The surface this binder covers belongs to a thioesterase: a largely helical patch where small, greasy side chains and a tryptophan sit among several positively charged residues. The binder is a small helical protein of 74 residues, and it meets that patch with two helices and the loop between them. Everything reported here is computed: a structure prediction model's interface score, not a laboratory assay, decides how each variant fares.

Target, thioesterase: MIDEARLQSELKRLSGWARFRAFTVLSMPSAAFVGLRFVRADEEVCVTSIPGGWRSQNPFKTMYWAAQGMAAELATGVVPFAISRTTKRGIRMFVVGTEAAFVKRAKGKIVFTCEDIAAARAAIEETLTTGEKIDLDLRAVGRDSDGDIVSEWVFKWNFRARENQ

Starting binder: QNIELSSEALFILFAIYSGLKDVEDGILDDEDRDEVLEEAAEDFSEEEVQSFFEQNPSLSPSVYQLLIDYYRQR

Backbone model:
Amino acid sequence: MIDEARLQSELKRLSGWARFRAFTVLSMPSAAFVGLRFVRADEEVCVTSIPGGWRSQNPFKTMYWAAQGMAAELATGVVPFAISRTTKRGIRMFVVGTEAAFVKRAKGKIVFTCEDIAAARAAIEETLTTGEKIDLDLRAVGRDSDGDIVSEWVFKWNFRARENQ
Amino acid sequence: QNIELSSEALFILFAIYSGLKDVEDGILDDEDRDEVLEEAAEDFSEEEVQSFFEQNPSLSPSVYQLLIDYYRQR
């Protein structure tokens, strides 16, 4: 079962600017280098960002597609990750595939939004109840400061509740 | 004042420092700066920040001044 109070406390802690950087320095140093940030999440939406600039650029001085991918994946995965850390059983979770479309050259700060969080939470509740593997596609859209879509992403997630130990 | 800082506090203070240094270097913007300053003020006293810089004298004096100015304007 999802422990909502612990989940909200963990999400608040992870969304602290310095706390997230401290976490990524230790666990995802490439993400720390490019300035990956978890901005906020609620029951429906998760938001991440990358500031742009030379740390995340490709040779054409636009944001490297892989940096966009980091933020897009995080937007789909941070809530499941926080649930895994705040449940007694934990969740085995993997991305098993991804598709992306690049719509506009990404310049400056790019903000990624996943609006499928309710579906992700429902999938996790199902695997916690049944113990069965759940496959779910989660989407993220990156937008620049003009509000224009720069990339659209699908991450194919696999979720499975761990055995009680 | 000599305030003893935990390992966790030191690690978070280094993260705050690195964020404000990135703002100084043009890597992060003013919105990021304001968020880092707000988080610092929520988590640490002015005295704890002063002690951190006293323990780490090689860190940027302009980042230190930015933090101290923020505390004294609140």
């Amino acid at each position: 079962m999802i422990d909502e109070a612990r989940l909200q406390s963990e999400l608040k802690r992870l969304s602290g600017w310095a706390r997230f950087r401290a976490f990524t320095v230790l666990s995802m140093p490439s993400a720390a280098f490019v300035g990956l940030r978890f901005v906020r999440a609620d029951e429906e939406v998760c938001v991440t960002s990358i500031p742009g600039g030379w740390r995340s650029q490709n040779p054409f001085k636009t944001m490297y597609w892989a940096a966009q991918g980091m933020a897009a994946e995080l937007a789909t995965g941070v809530v499941p990750f926080a649930i895994s850390r705040t449940t007694k059983r934990g969740i085995r979770m993997f991305v098993v595939g991804t598709e992306a479309a690049f719509v506009k050259r990404a310049k400056g700060k790019i903000v990624f939004t996943c609006e499928d969080i309710a579906a992700a939470r429902a999938a996790i509740e199902e695997t916690l109840t049944t113990g069965e593997k759940i496959d779910l596609d989660l989407r993220a859209v990156g937008r620049d400061s003009d509000g224009d879509i720069v990339s659209e992403w699908v991450f194919k997630w696999n979720f499975r509740a761990r055995e009680n130990q | 004042q000599n305030i003893e800082l935990s390992s966790e506090a030191l690690f978070i203070l280094f993260a705050i420092y690195s964020g404000l240094k990135d703002v100084e270097d043009g890597i992060l913007d003013d919105e990021d700066r304001d968020e880092v300053l707000e988080e610092a003020a929520e988590d640490f006293s002015e005295e704890e920040v002063q002690s951190f810089f006293e323990q780490n004298p090689s860190l940027s004096p302009s980042v230190y001044q930015l933090l101290i100015d923020y505390y004294r304007q609140r």

In the starting design, the binder's first helix sets Phe11 against the target's Ala22 and Leu26, while Asp22 forms salt bridges with the target's Arg21 and Arg55. On the second helix, Glu39 reaches the target's Gly16, Trp17, Ala18 and Arg19. Mutations below always name binder residues.

What happens with Asp22Glu + Ile27Trp? Asp22, near the end of helix 1, pairs with the target's Arg21 and Arg55; Ile27, in the loop, rests on Arg55 alone. Computed binding goes up, and both mutations are carried forward. Glu22 keeps both salt bridges, while Trp27 spreads over the target's Val34, Gly35, Pro51 and Arg55 and hydrogen-bonds to the backbone of Gly52. The larger aromatic surface probably helps, though the pair was not separated.

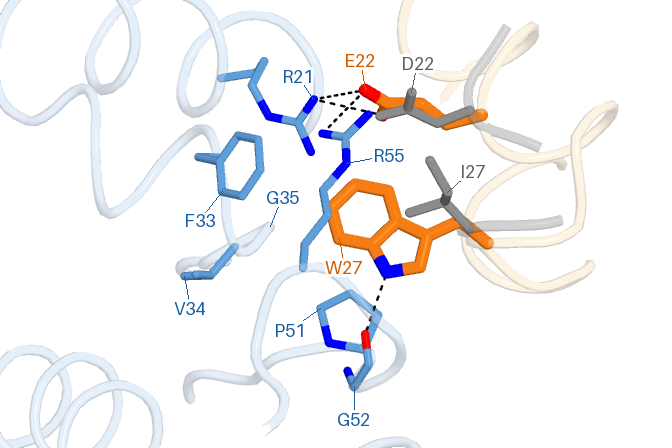
Ile27Trp and Asp22Glu near the target's Val34, Gly35, Pro51 and Arg55, with the old side chains gray, the new ones orange and the target's residues blue. Dashes in these pictures mark polar contacts in a single prediction; the text counts only contacts that most of the models share.

Would trimming helix 2 with Val36Ala + Glu39Asp matter? Val36 lies against the target's Trp17, and Glu39 touches Gly16, Trp17 and Ala18 while its side chain hydrogen-bonds to the backbone of Trp17, Ala18 and Arg19. Predicted binding is reduced, by a large margin, so the best design so far stays. Asp39 loses its contacts with Gly16 and Arg19. Both new side chains are shorter, which probably leaves the helix with less to hold on to.

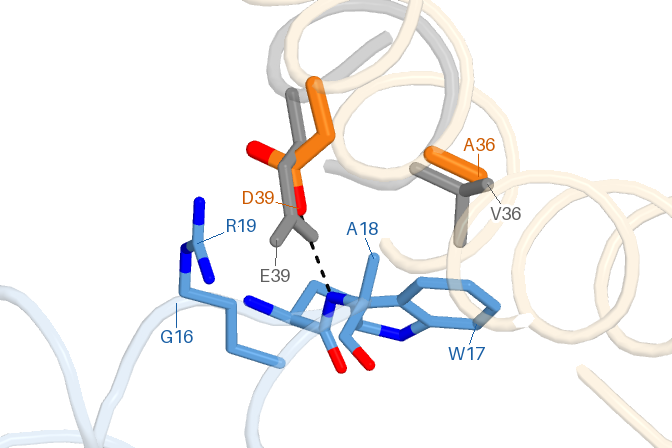
Glu39Asp and Val36Ala beside the target's Gly16, Trp17, Ala18 and Arg19.

Now lengthen two acids instead: Asp32Glu + Asp43Glu, with Ser58His in a distant loop. Asp32 hydrogen-bonds to the target's Trp17 and pairs with Arg37 and Lys109; Asp43 pairs with Arg19; Ser58 has no steady contact. Does the extra length count? Predicted binding is essentially unchanged, and the variant is not adopted. Glu32 keeps only Lys109, Glu43 keeps Arg19, and His58 still meets nothing. Preserved negative charge may be what holds the result level.

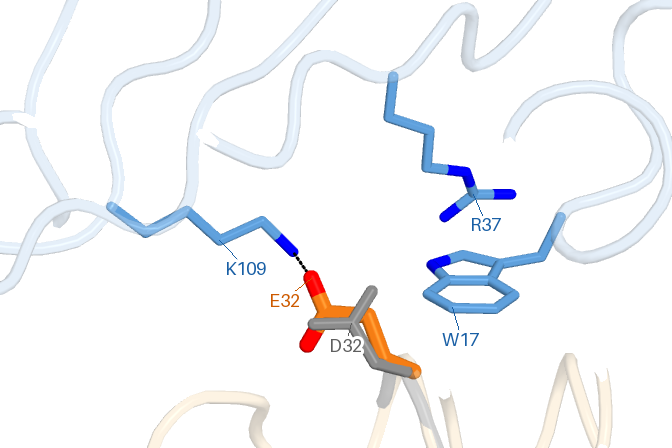
Asp32Glu near the target's Trp17, Arg37 and Lys109.

What of Ala15Met + Glu35Ala + Val36Ile? Ala15 sits on the target's Ala18 and Arg21, Glu35 forms a salt bridge with Arg37, and Val36 covers Trp17. Computed binding goes up, and all three mutations join the best design so far. Met15 also reaches Ala22, Ile36 stays on Trp17, and Ala35 has only faint contact with Trp17 and Arg37. Elsewhere, Glu42 now pairs with Lys12. Added greasy surface may outweigh the lost salt bridge, but the three were made together.

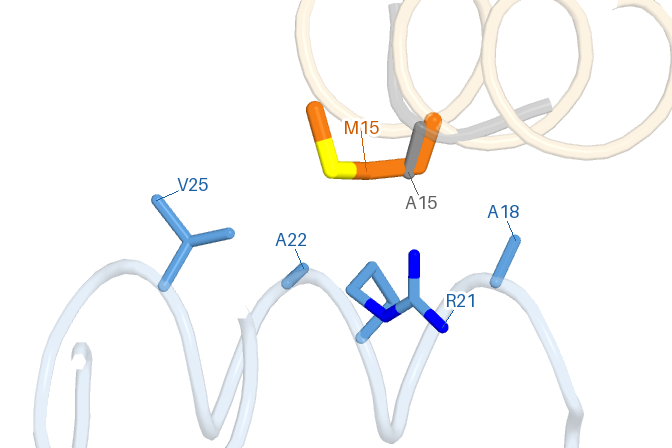
Ala15Met beside the target's Ala18, Arg21 and Ala22.

Can a flexible side chain and a rigid one be swapped in through Ile12Met + Asp29Pro? Ile12 leans on the target's Ala18 and Arg19, and Asp29, in the loop, forms a salt bridge with Lys109. Predicted binding is reduced, strongly, and neither mutation is kept. Met12 holds the same two neighbors, but Pro29 touches Pro51 instead of Lys109, and Trp27 loses Val34. Proline carries no charge to offer a lysine, a likely part of the cost.

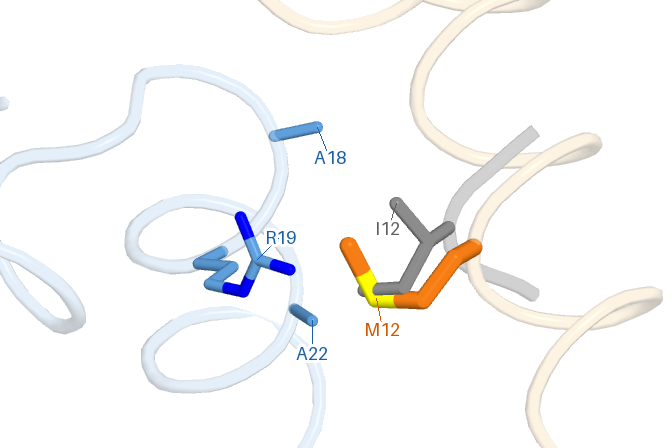
Ile12Met beside the target's Ala18 and Arg19.

Consider Phe11Met + Ala35Glu + Glu39Leu. Phe11 nestles among the target's Ala22, Val25 and Leu26; Ala35 makes only glancing contact with Trp17 and Arg37; Glu39 has its network from Gly16 to Arg19. Is a greasier position 39 an advantage? Computed binding goes down a long way, and the best design so far stands. The model does not settle on a reliable placement, so there are no new contacts to read. Leucine cannot make glutamate's hydrogen bonds, which may contribute.

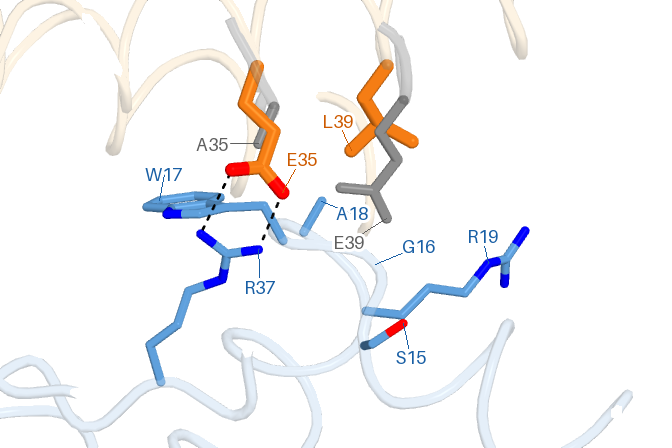
Glu39Leu and Ala35Glu near the target's Gly16, Trp17, Ala18, Arg19 and Arg37.

What if polarity is exchanged in both directions, with Ile16Ser + Asp29Asn + Asp32Val? Ile16 covers the target's Ala18, Asp29 pairs with Lys109, and Asp32 touches and hydrogen-bonds to Trp17 while pairing with Arg37. Predicted binding falls sharply, and the variant is dropped. Ser16 hardly meets Ala18, Asn29 has no steady partner, and Val32 keeps only Trp17. Two negative charges facing basic residues are gone, a plausible reason for the drop.

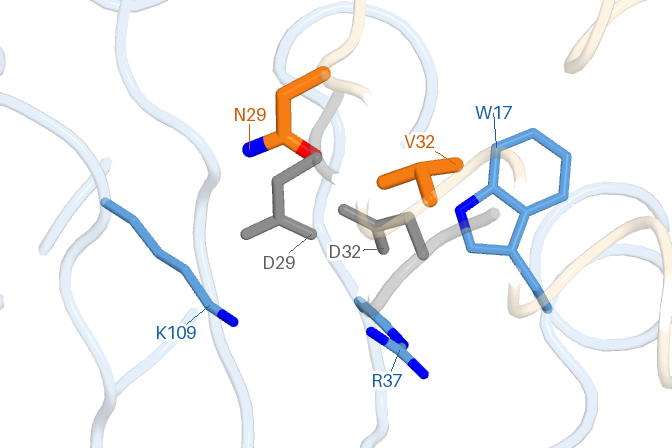
Asp32Val and Asp29Asn near the target's Trp17, Arg37 and Lys109.

How much do side chains matter at Leu28Gly + Glu39Ala? Leu28 fills space against the target's Trp17 and Pro51, and Glu39 holds the stretch from Gly16 to Arg19. Computed binding goes down, again by a lot, leaving the best design so far in place. Gly28 grazes Pro51, and Ala39 grazes Trp17 and Ala18. Both positions lose most of their reach, and alanine has no group for the lost hydrogen bonds.

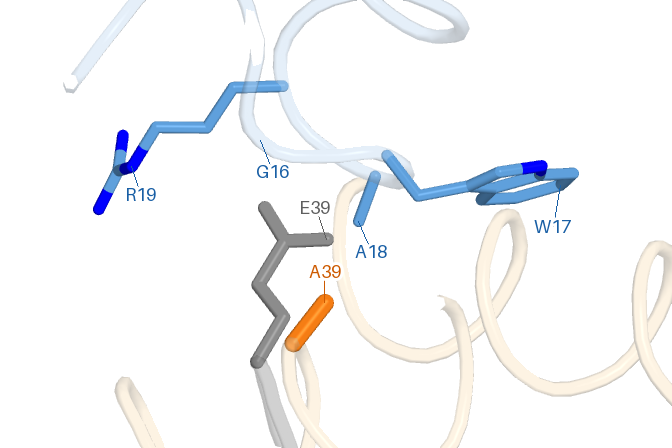
Glu39Ala beside the target's Gly16, Trp17, Ala18 and Arg19.

Suppose position 39 stays long but changes sign: Asp32Glu + Glu39Arg. Asp32 serves Trp17 and Arg37 on the target, and Glu39 has the contacts already described. Predicted binding is reduced, plainly, and the variant goes no further. Glu32 pairs with both Arg37 and Lys109, while Arg39 hydrogen-bonds to the backbone of Lys12 and sits close to Arg19. Two like charges near each other are a probable penalty.

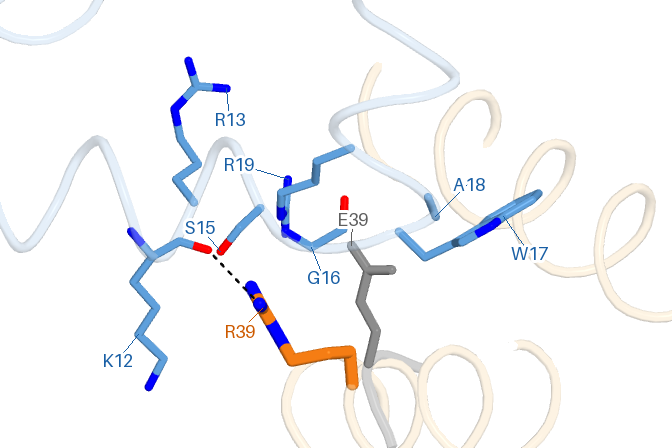
Glu39Arg near the target's Lys12, Gly16, Trp17, Ala18 and Arg19.

Are gentler substitutions tolerated, as in Ile12Leu + Glu31Gln + Glu39Asp? Ile12 contacts the target's Ala18 and Arg19, Glu31 forms a salt bridge with Lys109, and Glu39 spans Gly16 to Arg19. Computed binding goes down, and nothing is carried forward. Leu12 keeps its contacts, and Gln31 keeps a hydrogen bond to Lys109 but not the charge. Asp39 retains only Gly16 and the backbone of Ala18; its shorter side chain may be part of the problem.

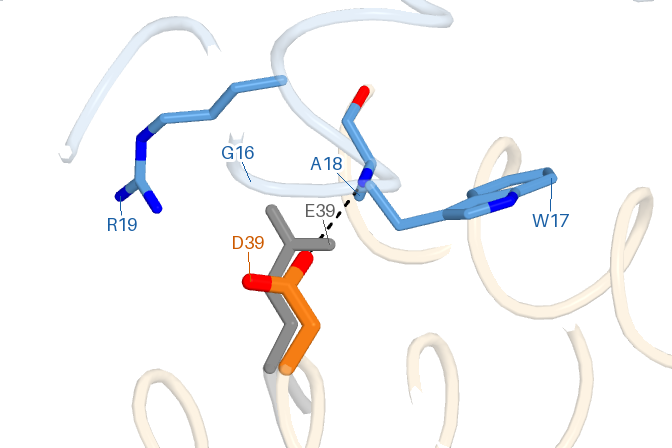
Glu39Asp beside the target's Gly16, Trp17, Ala18 and Arg19.

Could an aromatic ring help in the loop, with Glu8Leu + Ile12Asn + Leu28Phe? Glu8 only brushes the target's Arg19, Ile12 covers Ala18 and Arg19, and Leu28 rests on Trp17 and Pro51. Predicted binding is reduced, and the best design so far holds. Phe28 actually adds Gly35 to its neighbors, but Leu8 has no steady contact and Asn12 merely skims Ala18 and Ala22. Polar asparagine is a poor match for that greasy spot, a likely factor.

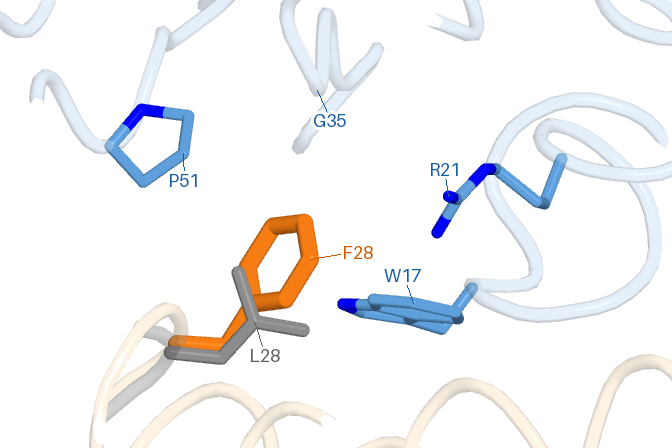
Leu28Phe near the target's Trp17, Gly35 and Pro51.

Next, rearrange the aromatics: Glu22Tyr + Trp27Gln + Asp43Trp. Glu22 pairs with the target's Arg21 and Arg55, Trp27 blankets the area from Val34 to Arg55, and Asp43 pairs with Arg19. Does the chemistry transfer? Computed binding drops heavily, and the variant is rejected. Tyr22 hydrogen-bonds to both arginines, and Trp43 lies on Arg19, but Gln27 has only slight contact with Pro51 and Arg55. Lost aromatic surface at 27 and two lost acids probably share the blame.

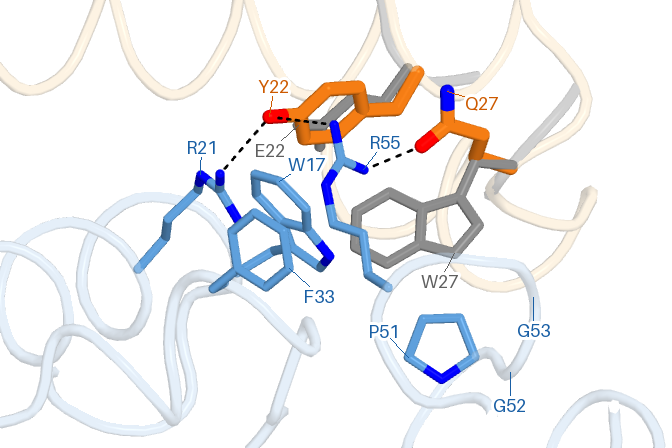
Trp27Gln and Glu22Tyr near the target's Arg21, Pro51, Gly52 and Arg55.

Gly19Tyr + Glu39Asp + Asp43Leu adds bulk and removes a charge. Gly19 lies just within reach of the target's Trp17, Glu39 holds its usual network, and Asp43 pairs with Arg19. What would you expect? Predicted binding is far lower, so the best design so far is retained. The modelled placement is unreliable and offers no contacts to interpret. Leucine cannot replace aspartate's charge opposite Arg19, one possible contribution.

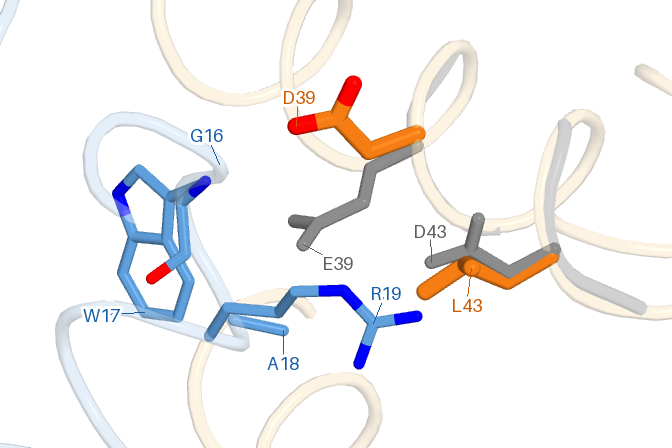
Glu39Asp and Asp43Leu, laid onto the earlier design's pose, near the target's Gly16, Trp17, Ala18 and Arg19.

Can this binder carry more positive charge, through Glu8Ile + Ile36Lys + Glu42Arg? Glu8 brushes the target's Arg19, Ile36 covers Trp17, and Glu42 forms a salt bridge with Lys12. Computed binding goes down by a wide margin, and all three are discarded. Lys36 still lies on Trp17, but Ile8 and Arg42 have no steady contacts. Placing arginine where an acid faced a lysine is unfavorable by charge, a likely part of the loss.

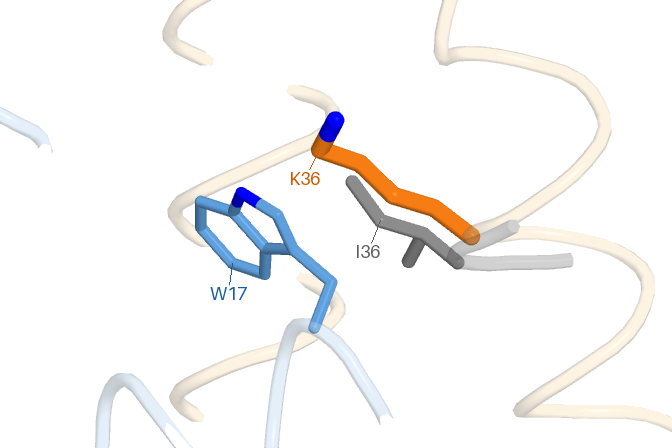
Ile36Lys beside the target's Trp17.

Here Asp32Glu returns, now with Glu39Leu. Asp32 contacts Trp17 and pairs with Arg37 on the target; Glu39 grips Gly16 through Arg19. Which would matter more? Predicted binding is strongly reduced, and the variant is set aside. Its modelled pose is too uncertain to show new contacts. Since Asp32Glu sat in an unchanged variant earlier, suspicion falls on Glu39Leu, although that test used an earlier background.

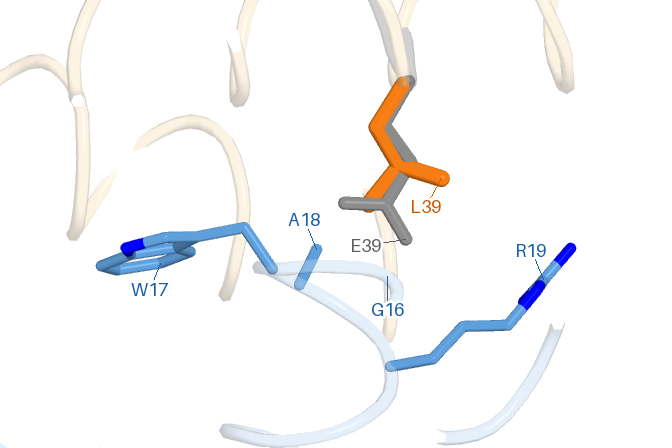
Glu39Leu, laid onto the earlier design's pose, beside the target's Gly16, Trp17, Ala18 and Arg19.

Do near-lookalikes work in Phe11Tyr + Gly19Asn + Ile36Leu? Phe11 sits among the target's Ala22, Val25 and Leu26, Gly19 is at the edge of Trp17, and Ile36 covers Trp17. Computed binding goes down, severely, and the best design so far remains. Tyr11 hydrogen-bonds to the backbone of Ala22 but loses Val25 and Leu26. Asn19 hydrogen-bonds to Arg21, and Leu36 touches both Trp17 and Ala18. Tyrosine's polar group may suit the greasy pocket poorly; the other contacts do not explain the fall.

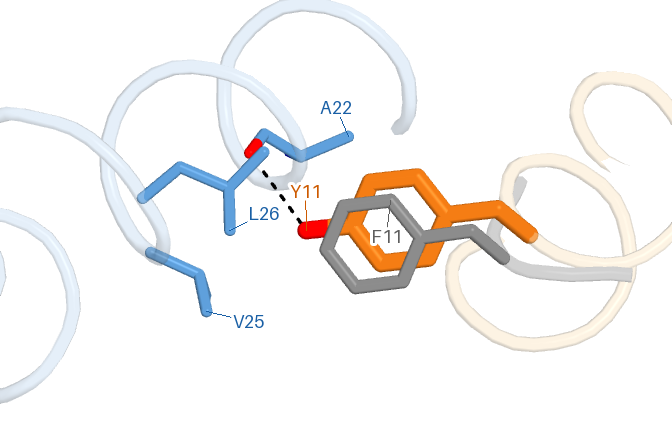
Phe11Tyr beside the target's Ala22, Val25 and Leu26.

The overall best design therefore carries Ala15Met, Asp22Glu, Ile27Trp, Glu35Ala and Val36Ile, and its predicted binding is far better than the start's.

Best design: QNIELSSEALFILFMIYSGLKEVEDGWLDDEDRDAILEEAAEDFSEEEVQSFFEQNPSLSPSVYQLLIDYYRQR

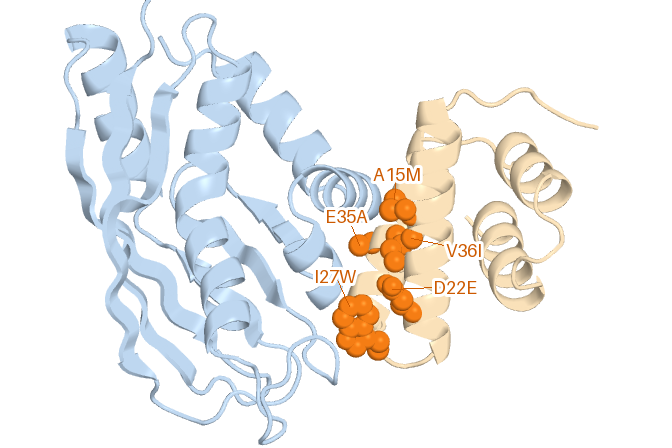
The whole complex, with the target pale blue, the binder pale orange, and the side chains that differ from the start as orange spheres.

What does this target want from a binder? The predictions favor a greasy face on helix 1: Phe11, Ile12, Met15 and Ile16 against the target's Ala18, Ala22, Val25 and Leu26. Polar replacements there appear only in weaker variants, but so do Met11, Met12 and Leu12, so greasiness alone is not shown to be enough.

In the loop, they favor a broad aromatic at 27 and leucine at 28; both Gly28 and Phe28 came in weaker variants. On helix 2, isoleucine at 36 suits Trp17.

Around these, acids face the target's basic residues: Glu22 toward Arg21 and Arg55, Asp29 and Glu31 toward Lys109, Asp32 toward Arg37, Glu42 toward Lys12, and Asp43 toward Arg19. Not every acid is essential, since Glu35Ala came in an improved variant, and Asp32Glu and Asp43Glu together left the prediction unchanged.

Glu39 gives the most consistent signal. Aspartate, alanine, leucine and arginine all came with reduced predicted binding, so both its length and its charge seem worth keeping. Still, every one of those variants carried other mutations, and so did nearly every lesson here. The safest reading is to avoid adding positive charge, shortening Glu39, or stripping the greasy contacts, and to test single mutations before assigning credit.